User: How can an antibody grip a site where a helix mixes hydrophobic side chains with acidic ones, beside loops that include the chain's N-terminus? The target is a DUF4440 domain-containing protein from Acidithiobacillus.

Target sequence: MPSENALAIYLQELEESLLQSSVRKSERVSQLLAEGFFEFGSSGRTLSKGQIIASSHAESPVNRTATEFKVQLLAPQTALVTYRACRHGEPPVFTVRSSIWQQREGLWQMVFHQGTISTAPARA

Starting Fv: VH: EVQLVQSGAEVKKPGSSVKVSCKASGYTFKRSFMHWVRQAPGQGLEWIGEIAISKDITNYNQKFKDRATLTVDKSTSTAYMELSSLRSEDTAVYYCARLEISERPIFALDIWGQGTLVTVSS VL: DIQMTQSPSSVSASVGDRVTITCKASQGNRDYLAWYQQKPGKSPKLLIYAASNRASGVPSRFSDSGSGTDFTLTISSLQPEDFATYFCQQSYNNIYTFGGGTKVEIK

Model: It has to cover the hydrophobic groups while leaving polar ones access to water or a partner. All structures and binding changes here are computed predictions, not measurements. Numbering runs sequentially along each chain, without an antibody scheme.

At the start, VH F33, K55, I101, P105 and F107 cover a patch around target A6, I9 and Y10, and VH R31 forms a salt bridge with target E13. VH E50 and VL N94 hydrogen-bond to target N5, while VL Y32 and S91 hold target M1.

User: Would I to F at VH position 106 be preferred over the starting design?

Model: No, the start is predicted to bind better and remains the incumbent. This CDR-H3 isoleucine has no steady target contact, and the variant cannot be placed reliably. A bulkier ring might disturb the neighbouring VH P105 and F107.

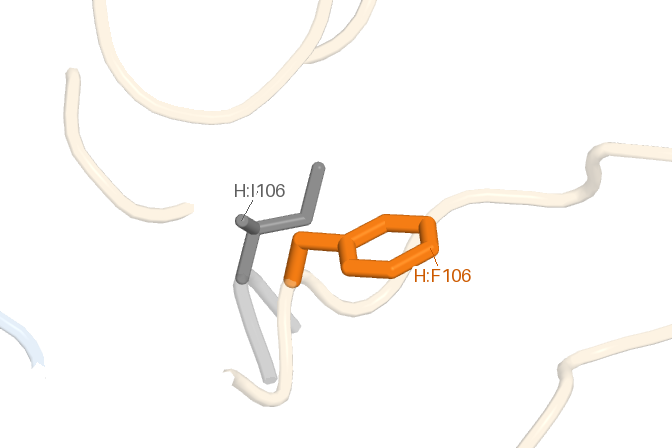
I to F at VH position 106, with the old side chain gray and the new orange; target residues, blue in other close-ups, are too distant to appear. Only one of the repeated predictions is pictured each time, with dashes for its possible hydrogen bonds; the discussion ignores those that don't recur across predictions.

User: Is K to R at VH position 55, with I to F at VH position 106, a gain in affinity?

Model: No, predicted affinity falls. VH K55 in CDR-H2 lies against target I9, but the variant's contacts are uncertain. Since the phenylalanine already loses alone, arginine cannot be singled out for blame.

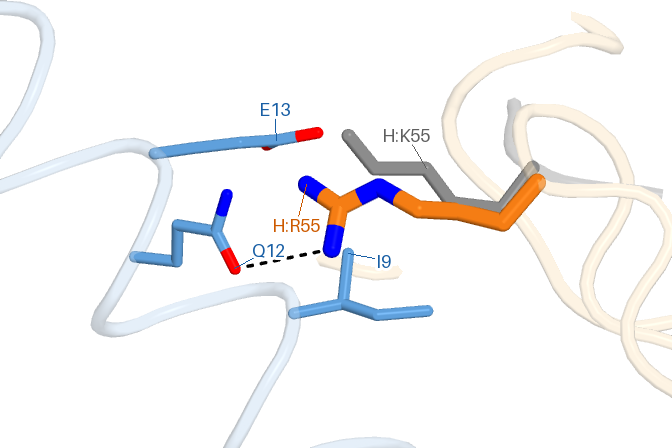
K to R at VH position 55, with target I9, Q12 and E13.

User: Do D to Y at VL position 31 and Y to L at VL position 92 make a better or worse binder?

Model: Neither; predicted binding stays comparable, so the incumbent stays. Neither original residue has a steady target contact. The new CDR-L1 tyrosine meets target Q77 and VL N29 reaches target P76, while the CDR-L3 leucine finds no lasting partner. The added contacts bring no evident net benefit.

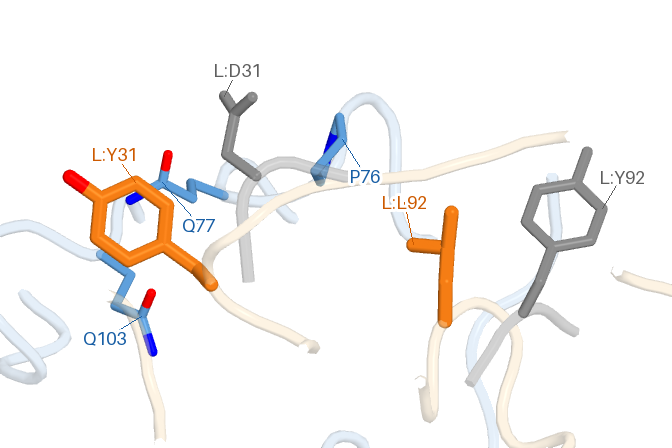
D to Y at VL position 31 and Y to L at VL position 92, with the old binder overlaid on the new pose and target P76, Q77 and Q103.

User: Claim: Y to R at VL position 32 leaves binding about equal. True or false?

Model: False; the variant is predicted to bind worse. This CDR-L1 tyrosine rests against target M1 and P76 and shares a backbone hydrogen bond with that methionine. The variant has no dependable pose. Arginine could in principle keep a backbone bond, so the ring's packing may be what it lacks.

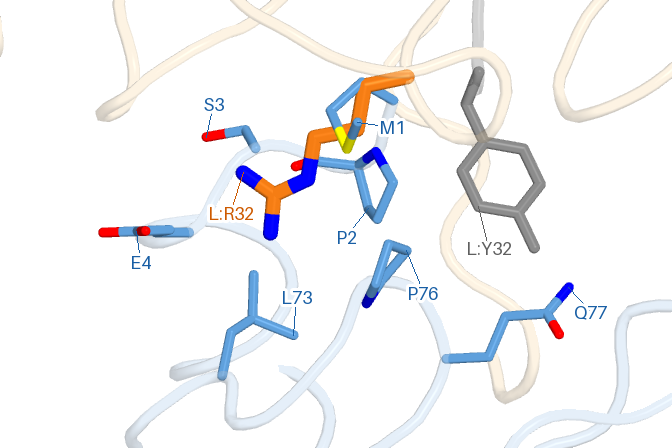
Y to R at VL position 32, overlaid on the earlier pose, with target M1, P2, S3, E4, L73, P76 and Q77.

User: Does Q to W at VL position 90 weaken the interaction?

Model: Yes, the modelled interaction weakens. This CDR-L3 glutamine has no stable contact with the target, and the variant's placement is uncertain, so contacts offer no explanation. Tryptophan may be too large for the loop's own structure.

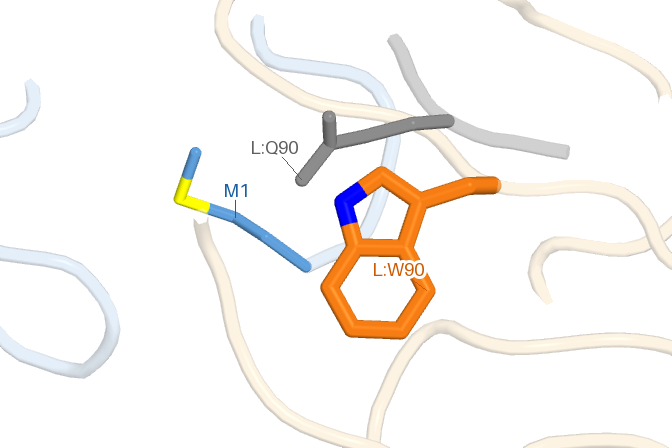
Q to W at VL position 90, with target M1.

User: Would P to F at VH position 105, with S to N at VL position 91, be preferred?

Model: No, the incumbent is expected to bind better. Its proline sits against target Y10, and its serine hydrogen-bonds to the backbone of target M1. Larger side chains could upset either contact, but no trustworthy pose emerges and their effects cannot be separated.

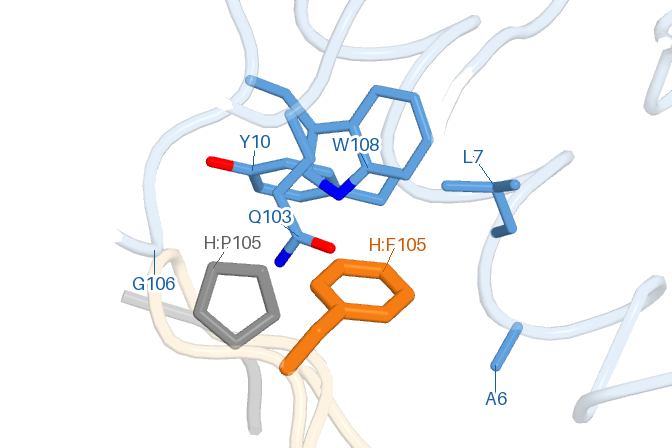
P to F at VH position 105, with target A6, L7, Y10, Q103, G106 and W108.

User: Do E to Q at VH position 103 and I to F at VH position 106 raise affinity?

Model: No, they reduce predicted affinity. VH E103 only grazes target Y10, and where the new side chains sit is unclear. The phenylalanine, unfavorable alone, could account for the loss.

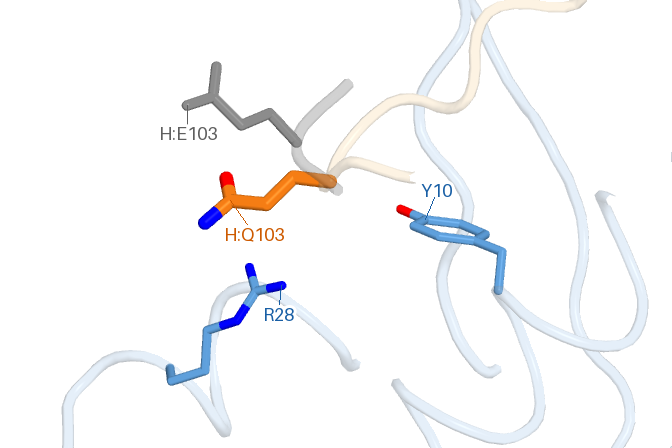
E to Q at VH position 103, with target Y10 and R28.

User: Is the binder better or worse with E to F at VH position 103 and S to A at VL position 91?

Model: Worse, by prediction, with no reliable binding geometry. Alanine lacks the hydroxyl that serine can offer the backbone of target M1, while phenylalanine replaces a charge near target Y10 with a bulky ring. Either could be responsible.

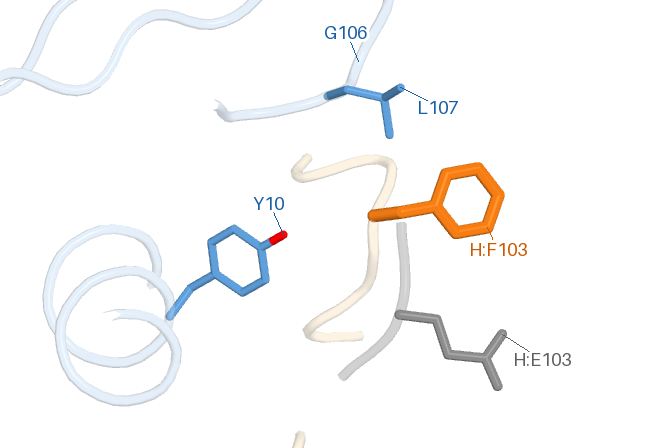
E to F at VH position 103, overlaid on the earlier pose, with target Y10, G106 and L107.

User: Claim: I to P at VH position 101 matches the incumbent. True or false?

Model: False; computed binding is worse. This CDR-H3 isoleucine nestles against target I9 and Y10, whereas the proline variant cannot be confidently positioned. Proline has less reach and restricts the backbone, which may spoil both packing and loop shape.

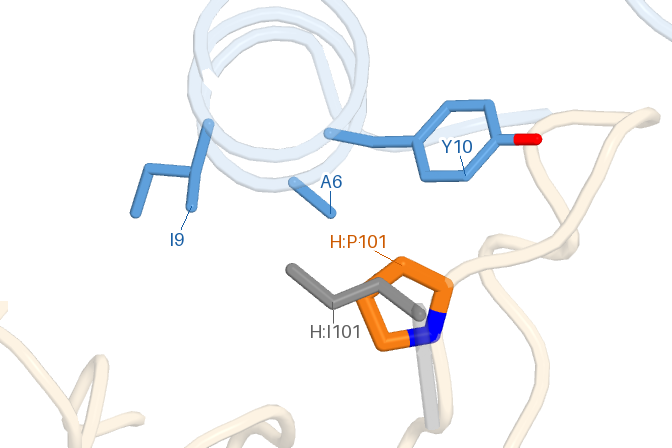
I to P at VH position 101, overlaid on the earlier pose, with target A6, I9 and Y10.

User: Do L to G at VH position 99 and I to F at VH position 106 weaken the interaction?

Model: Yes, it is predicted to weaken. VH L99 only brushes target A6, and the new arrangement is unresolved. Glycine might loosen the base of CDR-H3, but the phenylalanine again confounds the comparison.

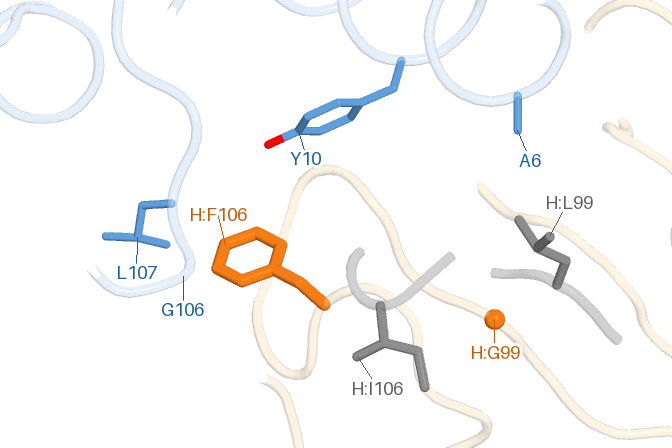
L to G at VH position 99 and I to F at VH position 106, with target A6, Y10, G106 and L107.

User: Would L to F at VH position 99, with Y to F at VL position 96, be preferred?

Model: No, predictions favor the incumbent, still the starting design. One change adds bulk near target A6; the other removes the hydroxyl from a CDR-L3 ring touching target S3. Without a credible pose, neither can be identified as the cause.

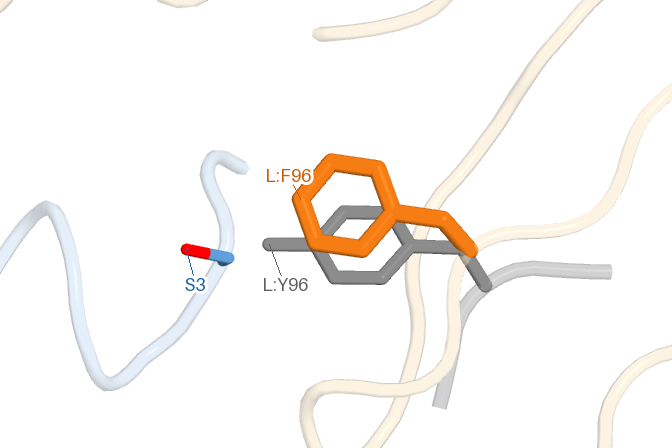
Y to F at VL position 96, with target S3.

User: Do R to K at VH position 31 and I to M at VH position 101 give a gain in affinity?

Model: Yes, predicted affinity improves greatly, and both changes enter the new incumbent. In CDR-H1, the salt bridge to target E13 disappears, leaving lysine without a steady partner. Methionine contacts target A6 and Y10, where isoleucine meets target I9 and Y10. VL N94 also loses its hydrogen bond to target S3.

A flexible, unbranched methionine may fit the helix face better. However, neither change is tested alone, and these contacts do not readily explain so large a gain.

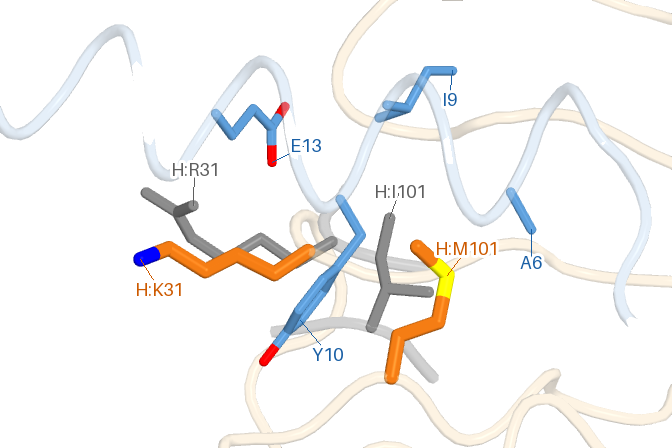
R to K at VH position 31 and I to M at VH position 101, with target A6, I9, Y10 and E13.

User: Does E to Q at VH position 103, by itself, make this binder better or worse?

Model: Neither; modelled binding is comparable, and glutamate is kept. Both residues hydrogen-bond through their backbone to target Y10, although glutamine gives up contact with target L107. That suggests the negative charge matters little here.

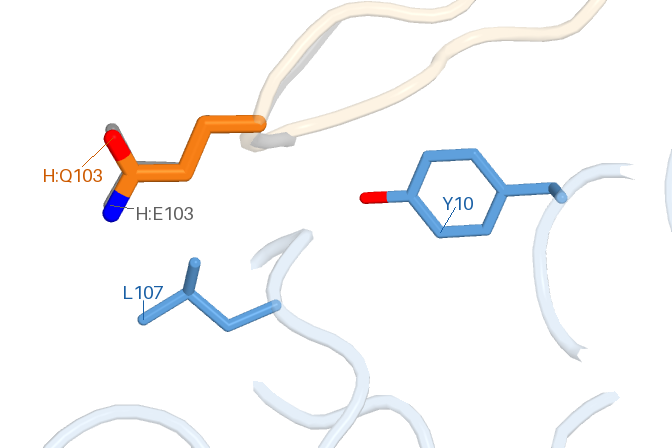
E to Q at VH position 103, with target Y10 and L107.

User: Claim: with P to L at VH position 105, the variant and incumbent bind about equally. True or false?

Model: False; the variant is predicted to bind far worse and is dropped. In the incumbent, proline fits against target Y10 and W108. Leucine instead touches target L7 and Y10 and makes a backbone-to-backbone hydrogen bond with target G106.

Elsewhere, VH F107 gains target S3, but VH F33 loses target N5, VH M101 loses target A6, and VH S102 loses its backbone hydrogen bond to target Y10. Proline's rigid ring plausibly holds the loop in a shape that serves several neighbours.

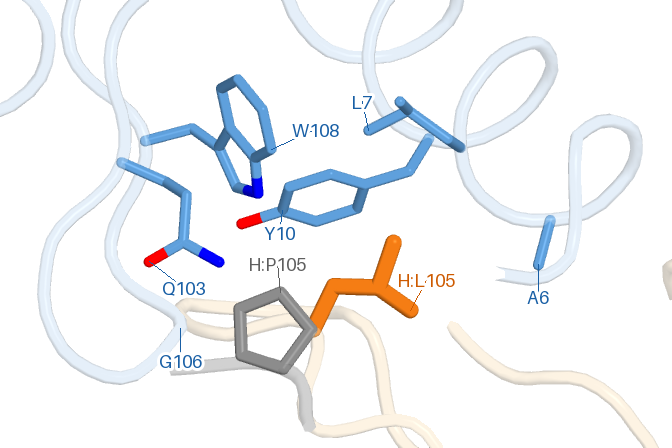
P to L at VH position 105, with target A6, L7, Y10, Q103, G106 and W108.

User: Does Y to L at VL position 92, by itself, weaken the interaction?

Model: No, the predicted interaction tightens, and this variant becomes the incumbent. Tyrosine only skims target M1, and leucine has no steady contact. VL D31 gains packing and a backbone hydrogen bond with target M1, and VH A52 reaches target I9. Contacts lapse between VH M101 and target A6, VL Y32 and target P2, and VL Y96 and target S3.

The benefit seems indirect, perhaps from loops settling around a smaller side chain. The same leucine gives no gain alongside VL Y31 with the original VH, so its value appears to depend on context.

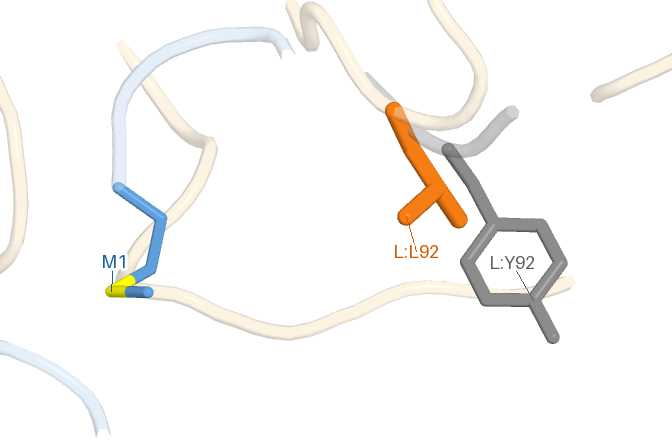
Y to L at VL position 92, with target M1.

User: Which design comes out best overall?

Model: The one carrying VH K31, VH M101 and VL L92. It is predicted to bind far better than the start, with a confidently modelled interface.

Its sequences: VH: EVQLVQSGAEVKKPGSSVKVSCKASGYTFKKSFMHWVRQAPGQGLEWIGEIAISKDITNYNQKFKDRATLTVDKSTSTAYMELSSLRSEDTAVYYCARLEMSERPIFALDIWGQGTLVTVSS VL: DIQMTQSPSSVSASVGDRVTITCKASQGNRDYLAWYQQKPGKSPKLLIYAASNRASGVPSRFSDSGSGTDFTLTISSLQPEDFATYFCQQSLNNIYTFGGGTKVEIK

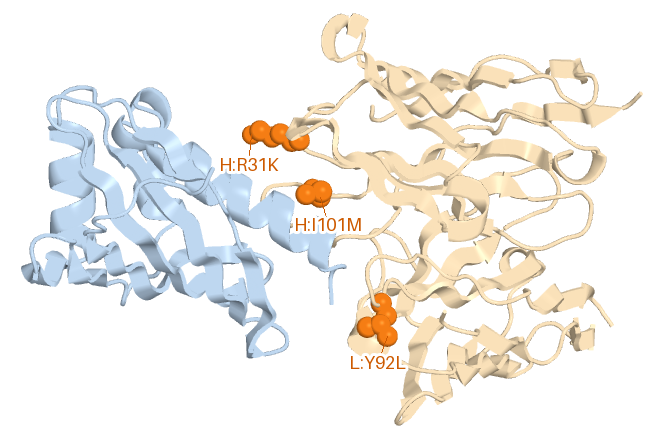
The final complex, with the target pale blue, the binder pale orange and side chains that differ from the start as orange spheres.

User: What does this target want from a binder?

Model: The predictions favor hydrophobic cover for the helix: aromatic VH F33 over target N5, A6 and I9, and VH M101, P105 and F107 around target Y10. Methionine is supported only together with VH K31, and the two phenylalanines' roles are inferred from contacts alone.

Polar partners surround that patch. VH E50 and VL N94 hydrogen-bond to target N5, VH S54 to target E13, and VH R104 to the backbone of target E105, while VH K55 pairs with target E16. At target M1, the favored arrangement uses VL D31 and aromatic VL Y32, with leucine at VL position 92.

The predictions argue against replacing VH P105 or putting proline at VH position 101, arginine at VL position 32, phenylalanine at VH position 106 or tryptophan at VL position 90. They favor preserving the fit of the loops, even at positions without steady target contact, over simply adding bulk or contacts.